Client: Which surface of the target does this nanobody cover?

Consultant: A largely helical face of the flagellar protein FliS from Stappiaceae, where hydrophobic patches lie beside polar and charged side chains. Every binding verdict here comes from a predicted interface, so structures and outcomes alike are computed rather than measured.

Client: The target sequence is: MFEVLVEIVVDGGHGVRAYDACARAARVRIASEPENAAALTLIMYAAQGIVEAYDDQPLPVDGADALLENFRTMVRMLSEAYETGSIEAKLAAVNAFSVRLAKVAKNEL

The starting nanobody is: QVQLQESGGGLVQAGGSLRLSCAASGSDFSLLDMGWYRQAPGKEREFVAGIFFGGSTNYADSVKGRFTISRDNAKNTVYLQMNSLKPEDTAVYYCAVINPFVSPPQYPSGKGPYYWGQGTQVTVSS

In silico complex, binder last:
């Protein structure tokens, strides 16, 4: 359901521009898929968070694959809930995803 | 708030092994990305190993093949198995919660770990 957004990063070379393209693709789908809007918004924010963390700098070759695999795992959590899950499972996945994103909002040392 | 407590440090001869543990509380551990860092006297704290919530791992070049990071979500614990220890591995080892938007060992300034443990001393003698 949402894994095609991860493939944008895979096909785009795993760099910051690929995550930016992923975020834009998710944003486009929000308007056309209101039933998926919360999940798509979270995926967009996660991809944008990666773009902003590197602030126009290239993503280092070391660690790029691990970051992609982590992003894929996050997206899969939402996809599984939305493909086969109850309303309760969808809410749980949205909440778990949101908790991971909220850690960035704390002041970092 | 996340609380992290390291254990398992000590004195060991070169070539020996140690296993560090880090118990986490105060948050859903299964959603945390975890790491080990170390600081030798007079040096900056450096990345050692990381494990994302989905199980994907990453290591500093200096420890690849010798150290293994793992997690047990049922016990809210992350481990560092340290084999073939060298005197240069002597440091205080810290458990940490990693920023999910970056992948150690390399990350932008200010995007380091969110939470730190108290540290555990590892001393490797010749």
């Amino acid at each position: 359901m949402f894994e095609v957004l991860v493939e944008i990063v895979v096909d785009g070379g795993h760099g910051v521009r690929a995550y930016d393209a992923c975020a834009r693709a998710a944003r486009v789908r929000i308007a056309s898929e209101p039933e998926n809007a919360a999940a798509l918004t979270l995926i967009m924010y996660a991809a944008q968070g990666i773009v902003e963390a590197y602030d126009d700098q290239p993503l280092p070759v070391d660690g790029a694959d691990a970051l992609l695999e982590n992003f894929r795992t996050m997206v899969r959590m939402l996809s599984e809930a939305y493909e086969t899950g109850s309303i309760e499972a969808k809410l749980a996945a949205v909440n778990a995803f949101s908790v991971r994103l909220a850690k960035v909002a704390k002041n970092e040392l | 708030q996340v609380q992290l407590q390291e254990s398992g440090g000590g004195l060991v001869q070169a070539g020996g092994s140690l296993r560090l543990s880090c118990a986490a509380s105060g948050s859903d551990f299964s959603l945390l990305d975890m790491g080990w860092y170390r600081q030798a006297p007079g040096k900056e704290r450096e990345f050692v190993a990381g494990i994302f919530f989905g199980g994907s791992t990453n290591y500093a070049d200096s420890v690849k093949g010798r150290f293994t990071i793992s997690r047990d979500n049922a016990k809210n614990t992350v481990y560092l198995q340290m084999n073939s220890l060298k005197p240069e591995d002597t440091a205080v080892y810290y458990c940490a919660v990693i920023n999910p938007f970056v992948s150690p060992p390399q990350y932008p300034s200010g995007k380091g770990p969110y939470y730190w443990g108290q540290g555990t001393q590892v001393t490797v003698s010749s």

How do they fit together?

Consultant: Numbering runs sequentially along each chain, without an antibody scheme. The binder's CDR1 loop lies by the target's Arg100, and CDR2 by the target's Asn70. CDR3 spreads across target residues including Ile50, Tyr54 and Val104.

Client: In CDR3, Ser103 hydrogen-bonds to the target's Gly63 backbone and, through its own backbone, to the target's Tyr54. Rank Ser103 to Asp against the starting design: which binds more strongly?

Consultant: The starting design is predicted to bind more strongly. The variant has no reliable pose, so its contacts are unknown. A larger, charged side chain may fit poorly so close to the target's backbone.

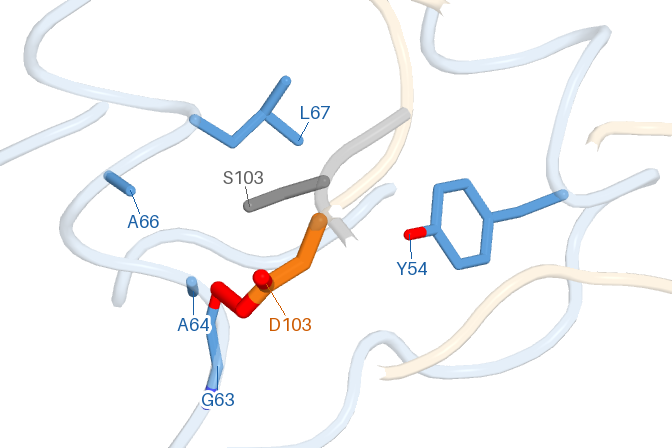
Ser103 to Asp near target Tyr54, Gly63 and Leu67, with the old side chain gray, the new one orange and target residues blue. These views use one predicted model apiece and draw its polar contacts as dashes; the text follows the consensus of the predictions, so the two can differ.

Client: Asn58 in CDR2 just grazes the target's Gly63. How is binding affected by Asn58 to Gln?

Consultant: It isn't, really, in the prediction, so Asn58 stays. Glutamine reaches the target's Ala66, while binder Tyr115 loses its hydrogen bond to target Lys106. The two changes may offset each other.

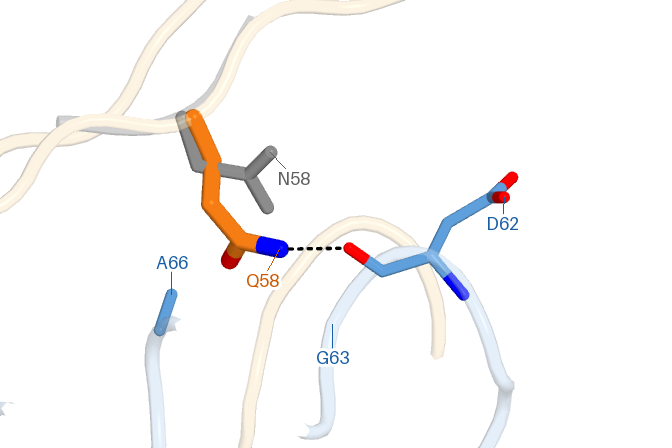
Asn58 to Gln beside target Asp62, Gly63 and Ala66.

Client: Phe101 in CDR3 nestles among the target's Ala46, Gly49, Ile50, Leu101 and Val104. Is binding preserved, improved or reduced following Phe101 to Val?

Consultant: Predicted binding is reduced. Valine touches the target's Met74 and Val104, the pose shifts, and binder Val102 and Ser103 lose contacts with target Tyr54. Valine is probably too small to fill the ring's space.

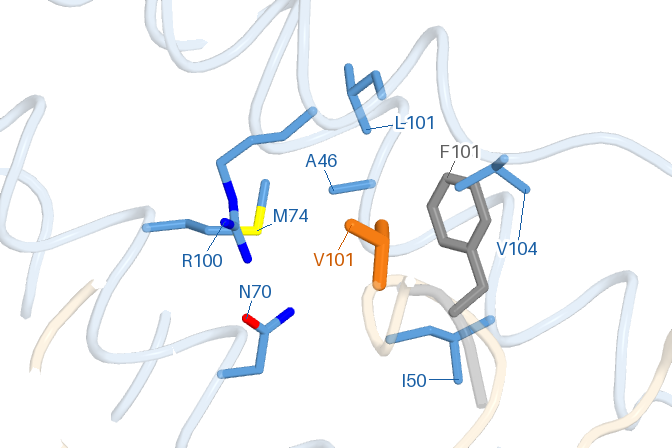
Phe101 to Val with target Ala46, Ile50, Met74 and Val104.

Client: Does Phe101 to Ala, in that same hydrophobic pocket, lose or gain affinity?

Consultant: It loses a great deal of predicted affinity, and no dependable pose emerges. A lone methyl group presumably leaves even more of the pocket empty than valine does.

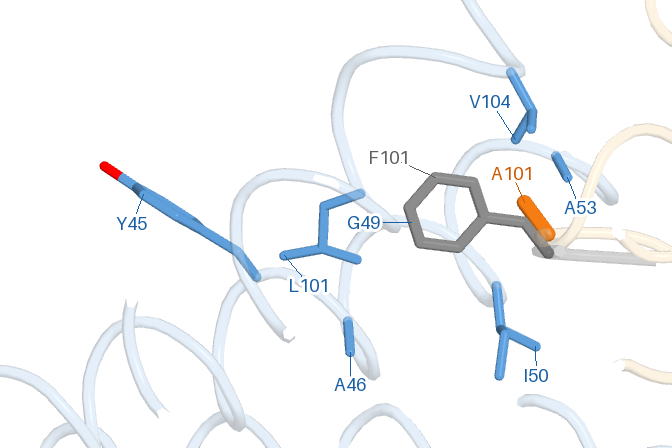
Phe101 to Ala among target Ala46, Gly49, Ile50 and Leu101.

Client: Pro108 in CDR3 rests against the target's Ala53 and Tyr54. Does Pro108 to Lys show enhanced affinity?

Consultant: No, computed affinity is sharply diminished, and the variant cannot be placed with confidence. Proline likely supplies both a compact nonpolar surface and a fixed bend in the loop, which flexible, charged lysine would lack.

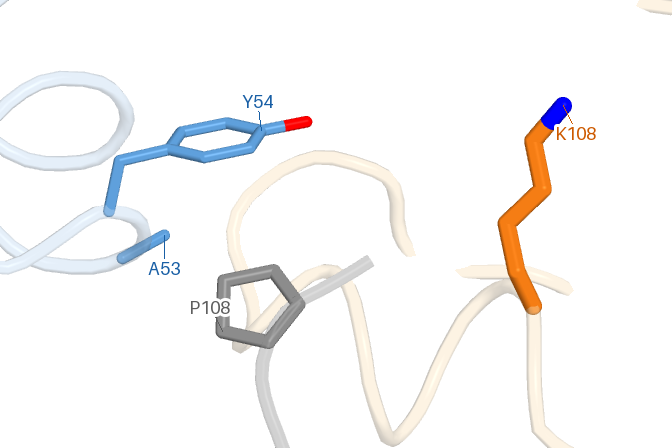
Pro108 to Lys, laid onto the earlier design's pose, by target Ala53 and Tyr54.

Client: Phe52 in CDR2 touches the target's Ala66 and Asn70, while binder Ser103 bonds to the target's Tyr54 and Gly63. Would Phe52 to Ile together with Ser103 to Thr help or hurt?

Consultant: The pair is predicted to hurt badly, leaving no trustworthy pose. Both new side chains branch next to the backbone and might crowd the interface, but neither substitution can be singled out.

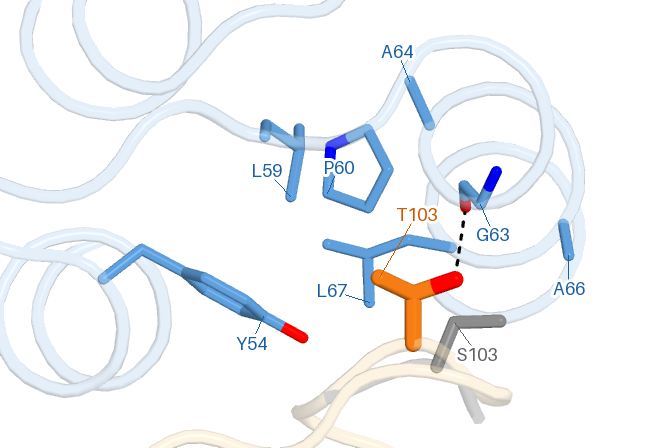
Ser103 to Thr near target Tyr54, Gly63 and Leu67.

Client: Phe53 in CDR2 lies against the target's Asn70, Thr73, Met74 and Arg100. Which binds more strongly, Phe53 to Met or the starting design?

Consultant: The starting design, by prediction. Methionine touches the target's Met77 and Arg100, and binder Leu31 loses its backbone hydrogen bond to that arginine. A flexible chain seems a poor substitute for the flat ring.

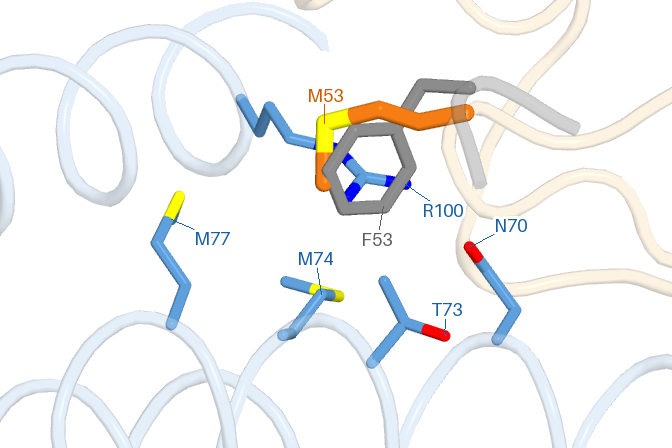
Phe53 to Met with target Asn70, Thr73, Met74, Met77 and Arg100.

Client: Ile98 in CDR3 makes no lasting contact with the target. How does Ile98 to Leu affect binding?

Consultant: Positively, in the prediction, making this the best design so far. Leucine makes no lasting contact either, but binder Asp33 gains a hydrogen bond to target Asn70, while binder Tyr115 loses its bond to target Lys106. The effect may be indirect, through how the loops settle. Leu98 is carried forward.

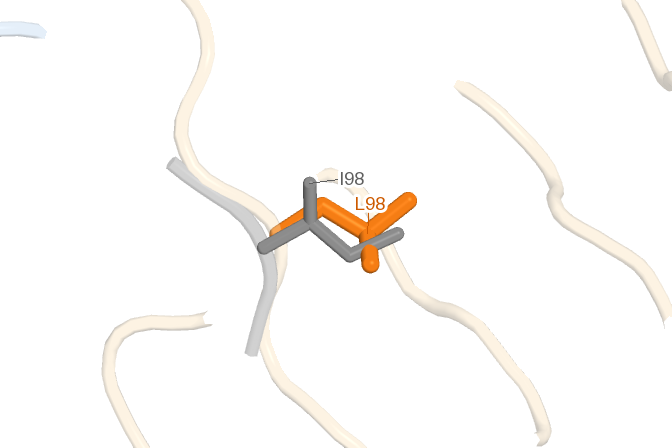
Ile98 to Leu, with no target residue close enough to be drawn.

Client: Binder Phe53 now touches the target's Thr73, Met74 and Arg100. Does Phe53 to Trp preserve, improve or reduce binding?

Consultant: It reduces modelled binding. Tryptophan trades the target's Thr73 for Met77, and the backbone bond from binder Leu31 to target Arg100 disappears, as with methionine. The site seems to prefer phenylalanine's particular shape.

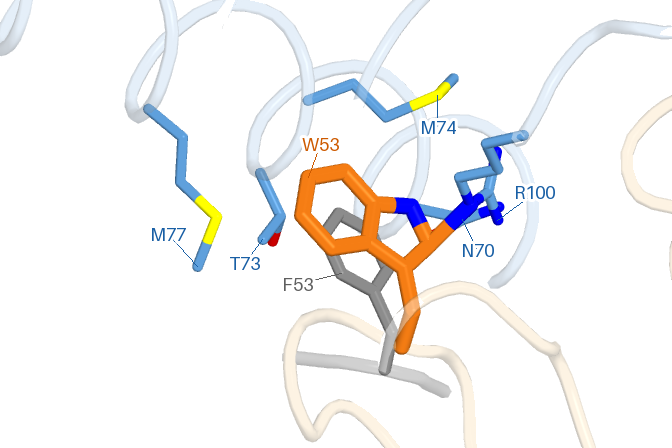
Phe53 to Trp with target Thr73, Met74, Met77 and Arg100.

Client: Besides making that backbone bond, Leu31 in CDR1 leans on the target's Ala96 and Val99. Does Leu31 to Glu gain or lose affinity?

Consultant: It is expected to lose heavily. The backbone bond survives, but the nonpolar contacts go, as does the bond from binder Asp33 to target Asn70. A carboxylate probably cannot replace leucine on this greasy patch, even with an arginine nearby.

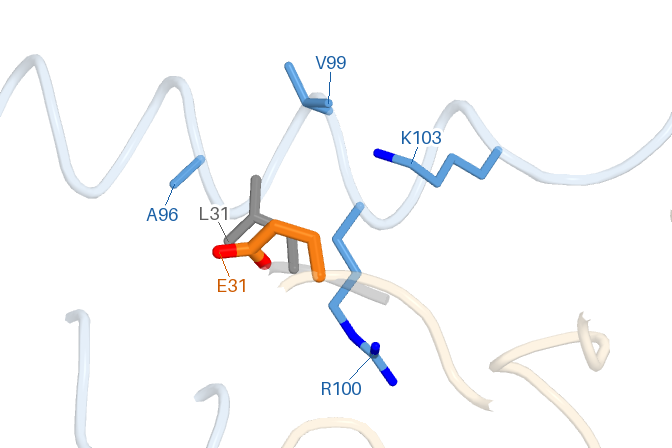
Leu31 to Glu beside target Ala96, Val99, Arg100 and Lys103.

Client: Binder Phe53 also touches the target's Arg100, along with Thr73 and Met74. Does Phe53 to Glu enhance affinity over the best design so far?

Consultant: No, predicted affinity is greatly diminished, with no settled pose. Any attraction to the arginine is likely outweighed by losing the ring and putting charge against nonpolar surface.

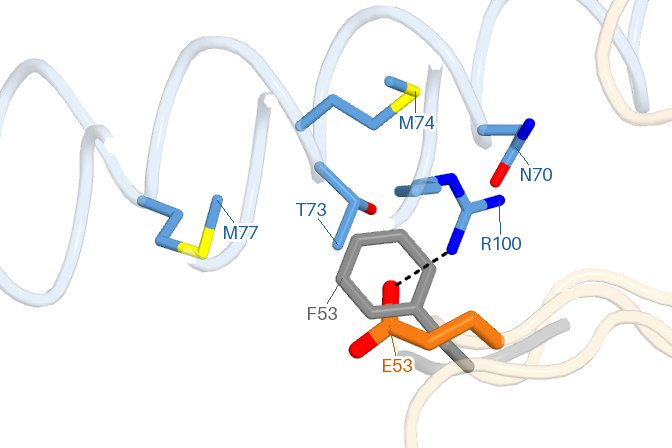
Phe53 to Glu with target Thr73, Met74 and Arg100.

Client: Asn99 in CDR3 has no consistent target contact. Would Asn99 to Ile help or hurt the interaction?

Consultant: Hurt, and severely, as modelled. Isoleucine has no consistent contact either, yet its neighbors change. Binder Phe101 trades target Gly49 for Met74, binder Ser103 leaves target Leu67, and binder Asp33 loses its bond to target Asn70. Asparagine may help hold the loop's shape.

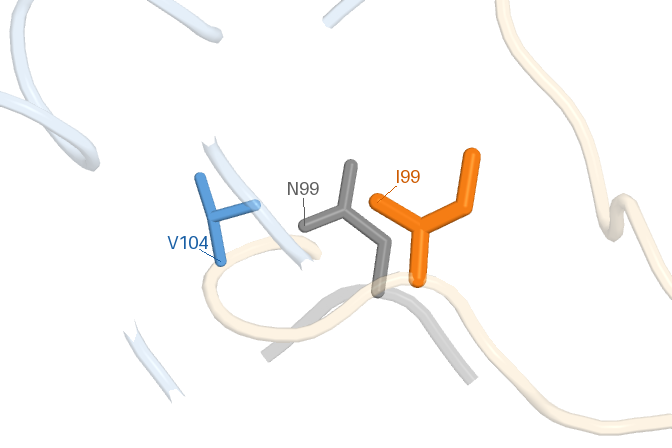
Asn99 to Ile near target Val104.

Client: Binder Phe101 still sits among the target's Ala46, Gly49, Ile50, Leu101 and Val104. How does Phe101 to Trp rank against the best design so far?

Consultant: The best design so far is predicted to bind more strongly. Tryptophan reaches the target's Tyr45 but gives up Val104. Since smaller residues also fare worse, the pocket appears sized for phenylalanine.

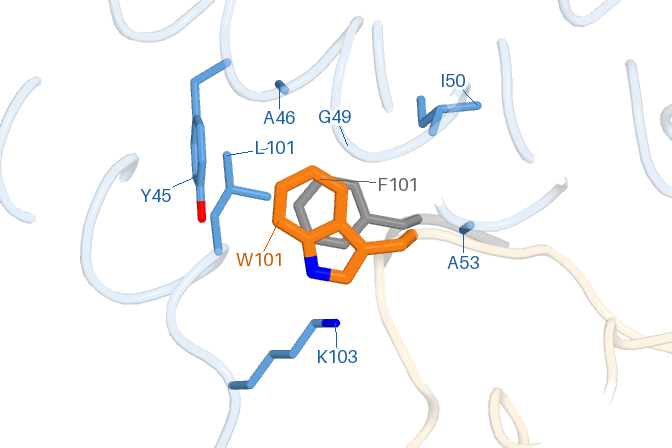
Phe101 to Trp among target Tyr45, Ala46, Gly49, Ile50 and Leu101.

Client: In CDR2, Phe52 touches the target's Ala66 and Asn70, and Gly54 only brushes the target's Thr73. How is binding affected by Phe52 to Gln with Gly54 to Val?

Consultant: Positively, by prediction, and both are carried forward. Glutamine keeps the ring's contacts and adds hydrogen bonds to target Asn70 and the Ala66 backbone. Valine meets the target's Glu69 and Thr73. Binder Leu31 and Phe53 both reach target Phe97, while leaving target Val99 and Met74 respectively. Polar bonding and fuller packing may both contribute, but their shares cannot be separated.

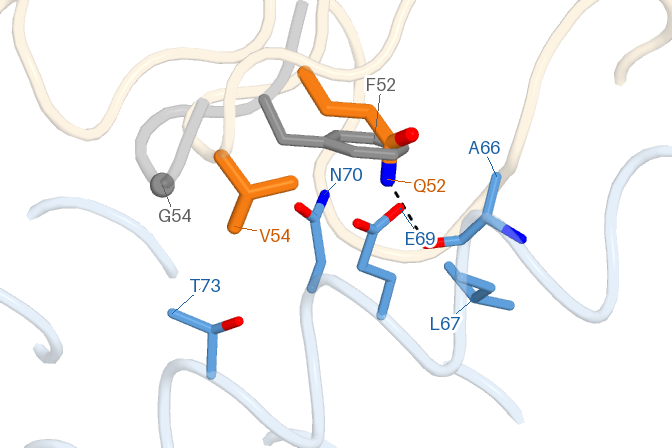
Phe52 to Gln and Gly54 to Val along target Ala66, Glu69, Asn70 and Thr73.

Client: Pro100 in CDR3 now presses against the target's Arg100 and Leu101. Is binding preserved, improved or reduced after Pro100 to Tyr?

Consultant: Much reduced, in the prediction, with no reliable placement. Tyrosine may be too bulky here, and removing proline could loosen the backbone that positions binder Phe101.

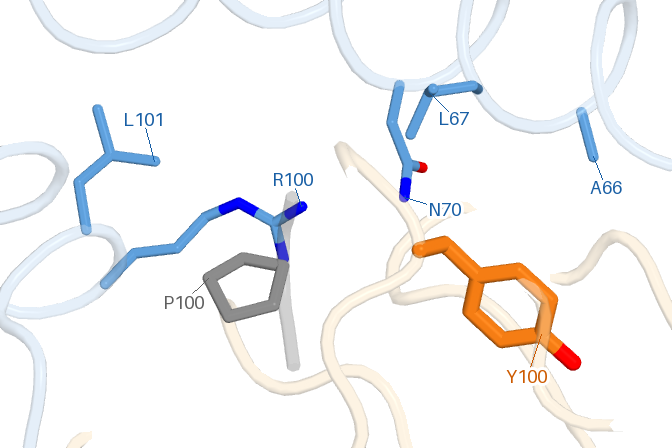
Pro100 to Tyr, laid onto the earlier design's pose, near target Asn70, Arg100 and Leu101.

Client: Binder Gln52 touches and hydrogen-bonds to the target's Ala66 and Asn70. Does Gln52 to Asn lose or gain affinity?

Consultant: It loses computed affinity by a wide margin. Asparagine keeps only the hydrogen bond to target Asn70, and binder Asp33 loses its own bond to that residue. Being one carbon shorter, the side chain probably cannot span both partners.

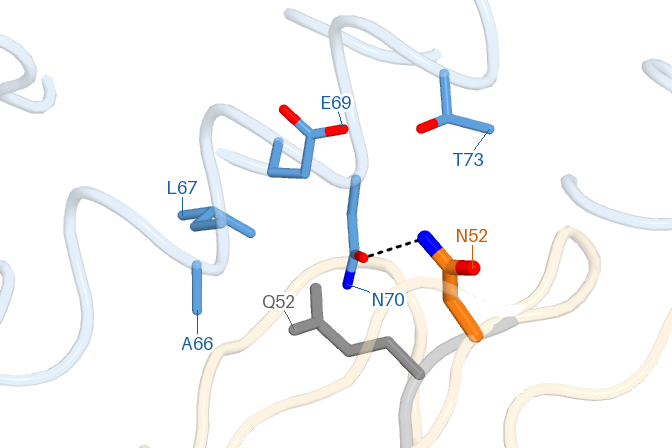
Gln52 to Asn beside target Ala66, Glu69 and Asn70.

Client: Leu32 in CDR1 makes only glancing contact with the target's Arg100. Does Leu32 to Asp show enhanced affinity?

Consultant: Yes, predicted affinity is enhanced, and Asp32 joins the best design so far. It forms a salt bridge with the target's Lys103. Binder Phe101 also regains target Val104, and the backbone of binder Gly112 bonds to target Glu108. The likely benefit is turning an underused hydrophobic residue into a partner for a positive charge.

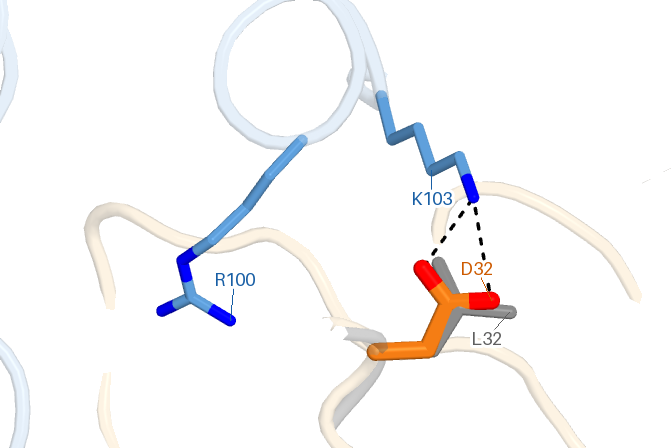
Leu32 to Asp with target Arg100 and Lys103.

Client: Binder Phe101 now contacts the target's Tyr45, Ala46, Gly49, Ile50, Leu101 and Val104. Would Phe101 to Glu help or hurt?

Consultant: It is predicted to hurt greatly, and no convincing pose remains. Glutamate would have to shed water to enter a nonpolar pocket, probably with nothing there to repay the cost.

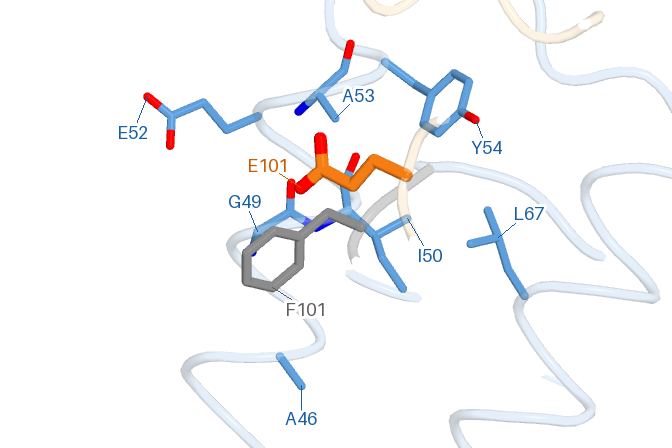
Phe101 to Glu, laid onto the earlier design's pose, near target Ala46, Gly49, Ile50 and Ala53.

Client: Binder Gln52 still bridges the target's Ala66 backbone and Asn70. Which binds more strongly, Gln52 to His or the best design so far?

Consultant: The best design so far, by a large predicted margin. Histidine touches both residues and bonds to target Asn70, but the backbone bond is gone, as is one from binder Ser56 to target Glu69. Like asparagine, it seems unable to match glutamine's geometry.

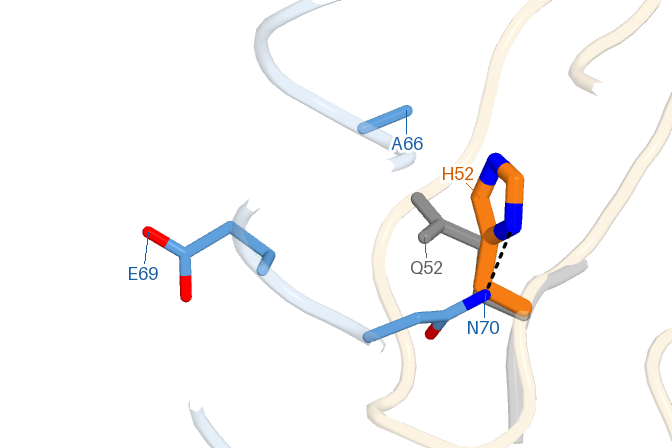
Gln52 to His beside target Ala66, Glu69 and Asn70.

Client: Which design comes out best overall?

Consultant: The one combining Leu32 to Asp, Phe52 to Gln, Gly54 to Val and Ile98 to Leu. Its interface is modelled with confidence, and it is predicted to bind far better than the start.

Its sequence is: QVQLQESGGGLVQAGGSLRLSCAASGSDFSLDDMGWYRQAPGKEREFVAGIQFVGSTNYADSVKGRFTISRDNAKNTVYLQMNSLKPEDTAVYYCAVLNPFVSPPQYPSGKGPYYWGQGTQVTVSS

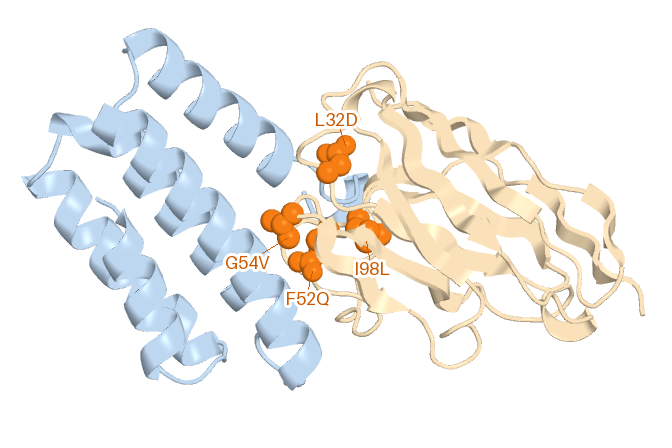
The whole final complex, with the target pale blue, the binder pale orange and the side chains that differ from the start as orange spheres.

Client: What does this target want from a binder?

Consultant: The predictions favor closely fitted nonpolar anchors. Binder Phe101 fills the pocket around target Ile50 and Leu101, and binder Phe53 lies between target Thr73 and Arg100; phenylalanine beats every replacement tried at both. Binder Leu31 against target Ala96 and Phe97, and binder Pro108 against target Ala53 and Tyr54, extend that packing.

Around those anchors, they favor polar groups with suitable reach. Binder Gln52 spans the target's Ala66 backbone and Asn70, with binder Val54 packing alongside, while binder Asp32 and Asp33 pair with target Lys103 and Arg100 respectively. In CDR3 they favor small Ser103, together with Leu98, Asn99 and Pro100, which probably help shape the loop.

They disfavor charge at the binder's nonpolar positions 31, 53, 101 and 108, shrinking or enlarging the phenylalanine anchors, and replacing Gln52 with asparagine or histidine. They also argue against treating a loop residue as free to change merely because it makes no steady contact with the target.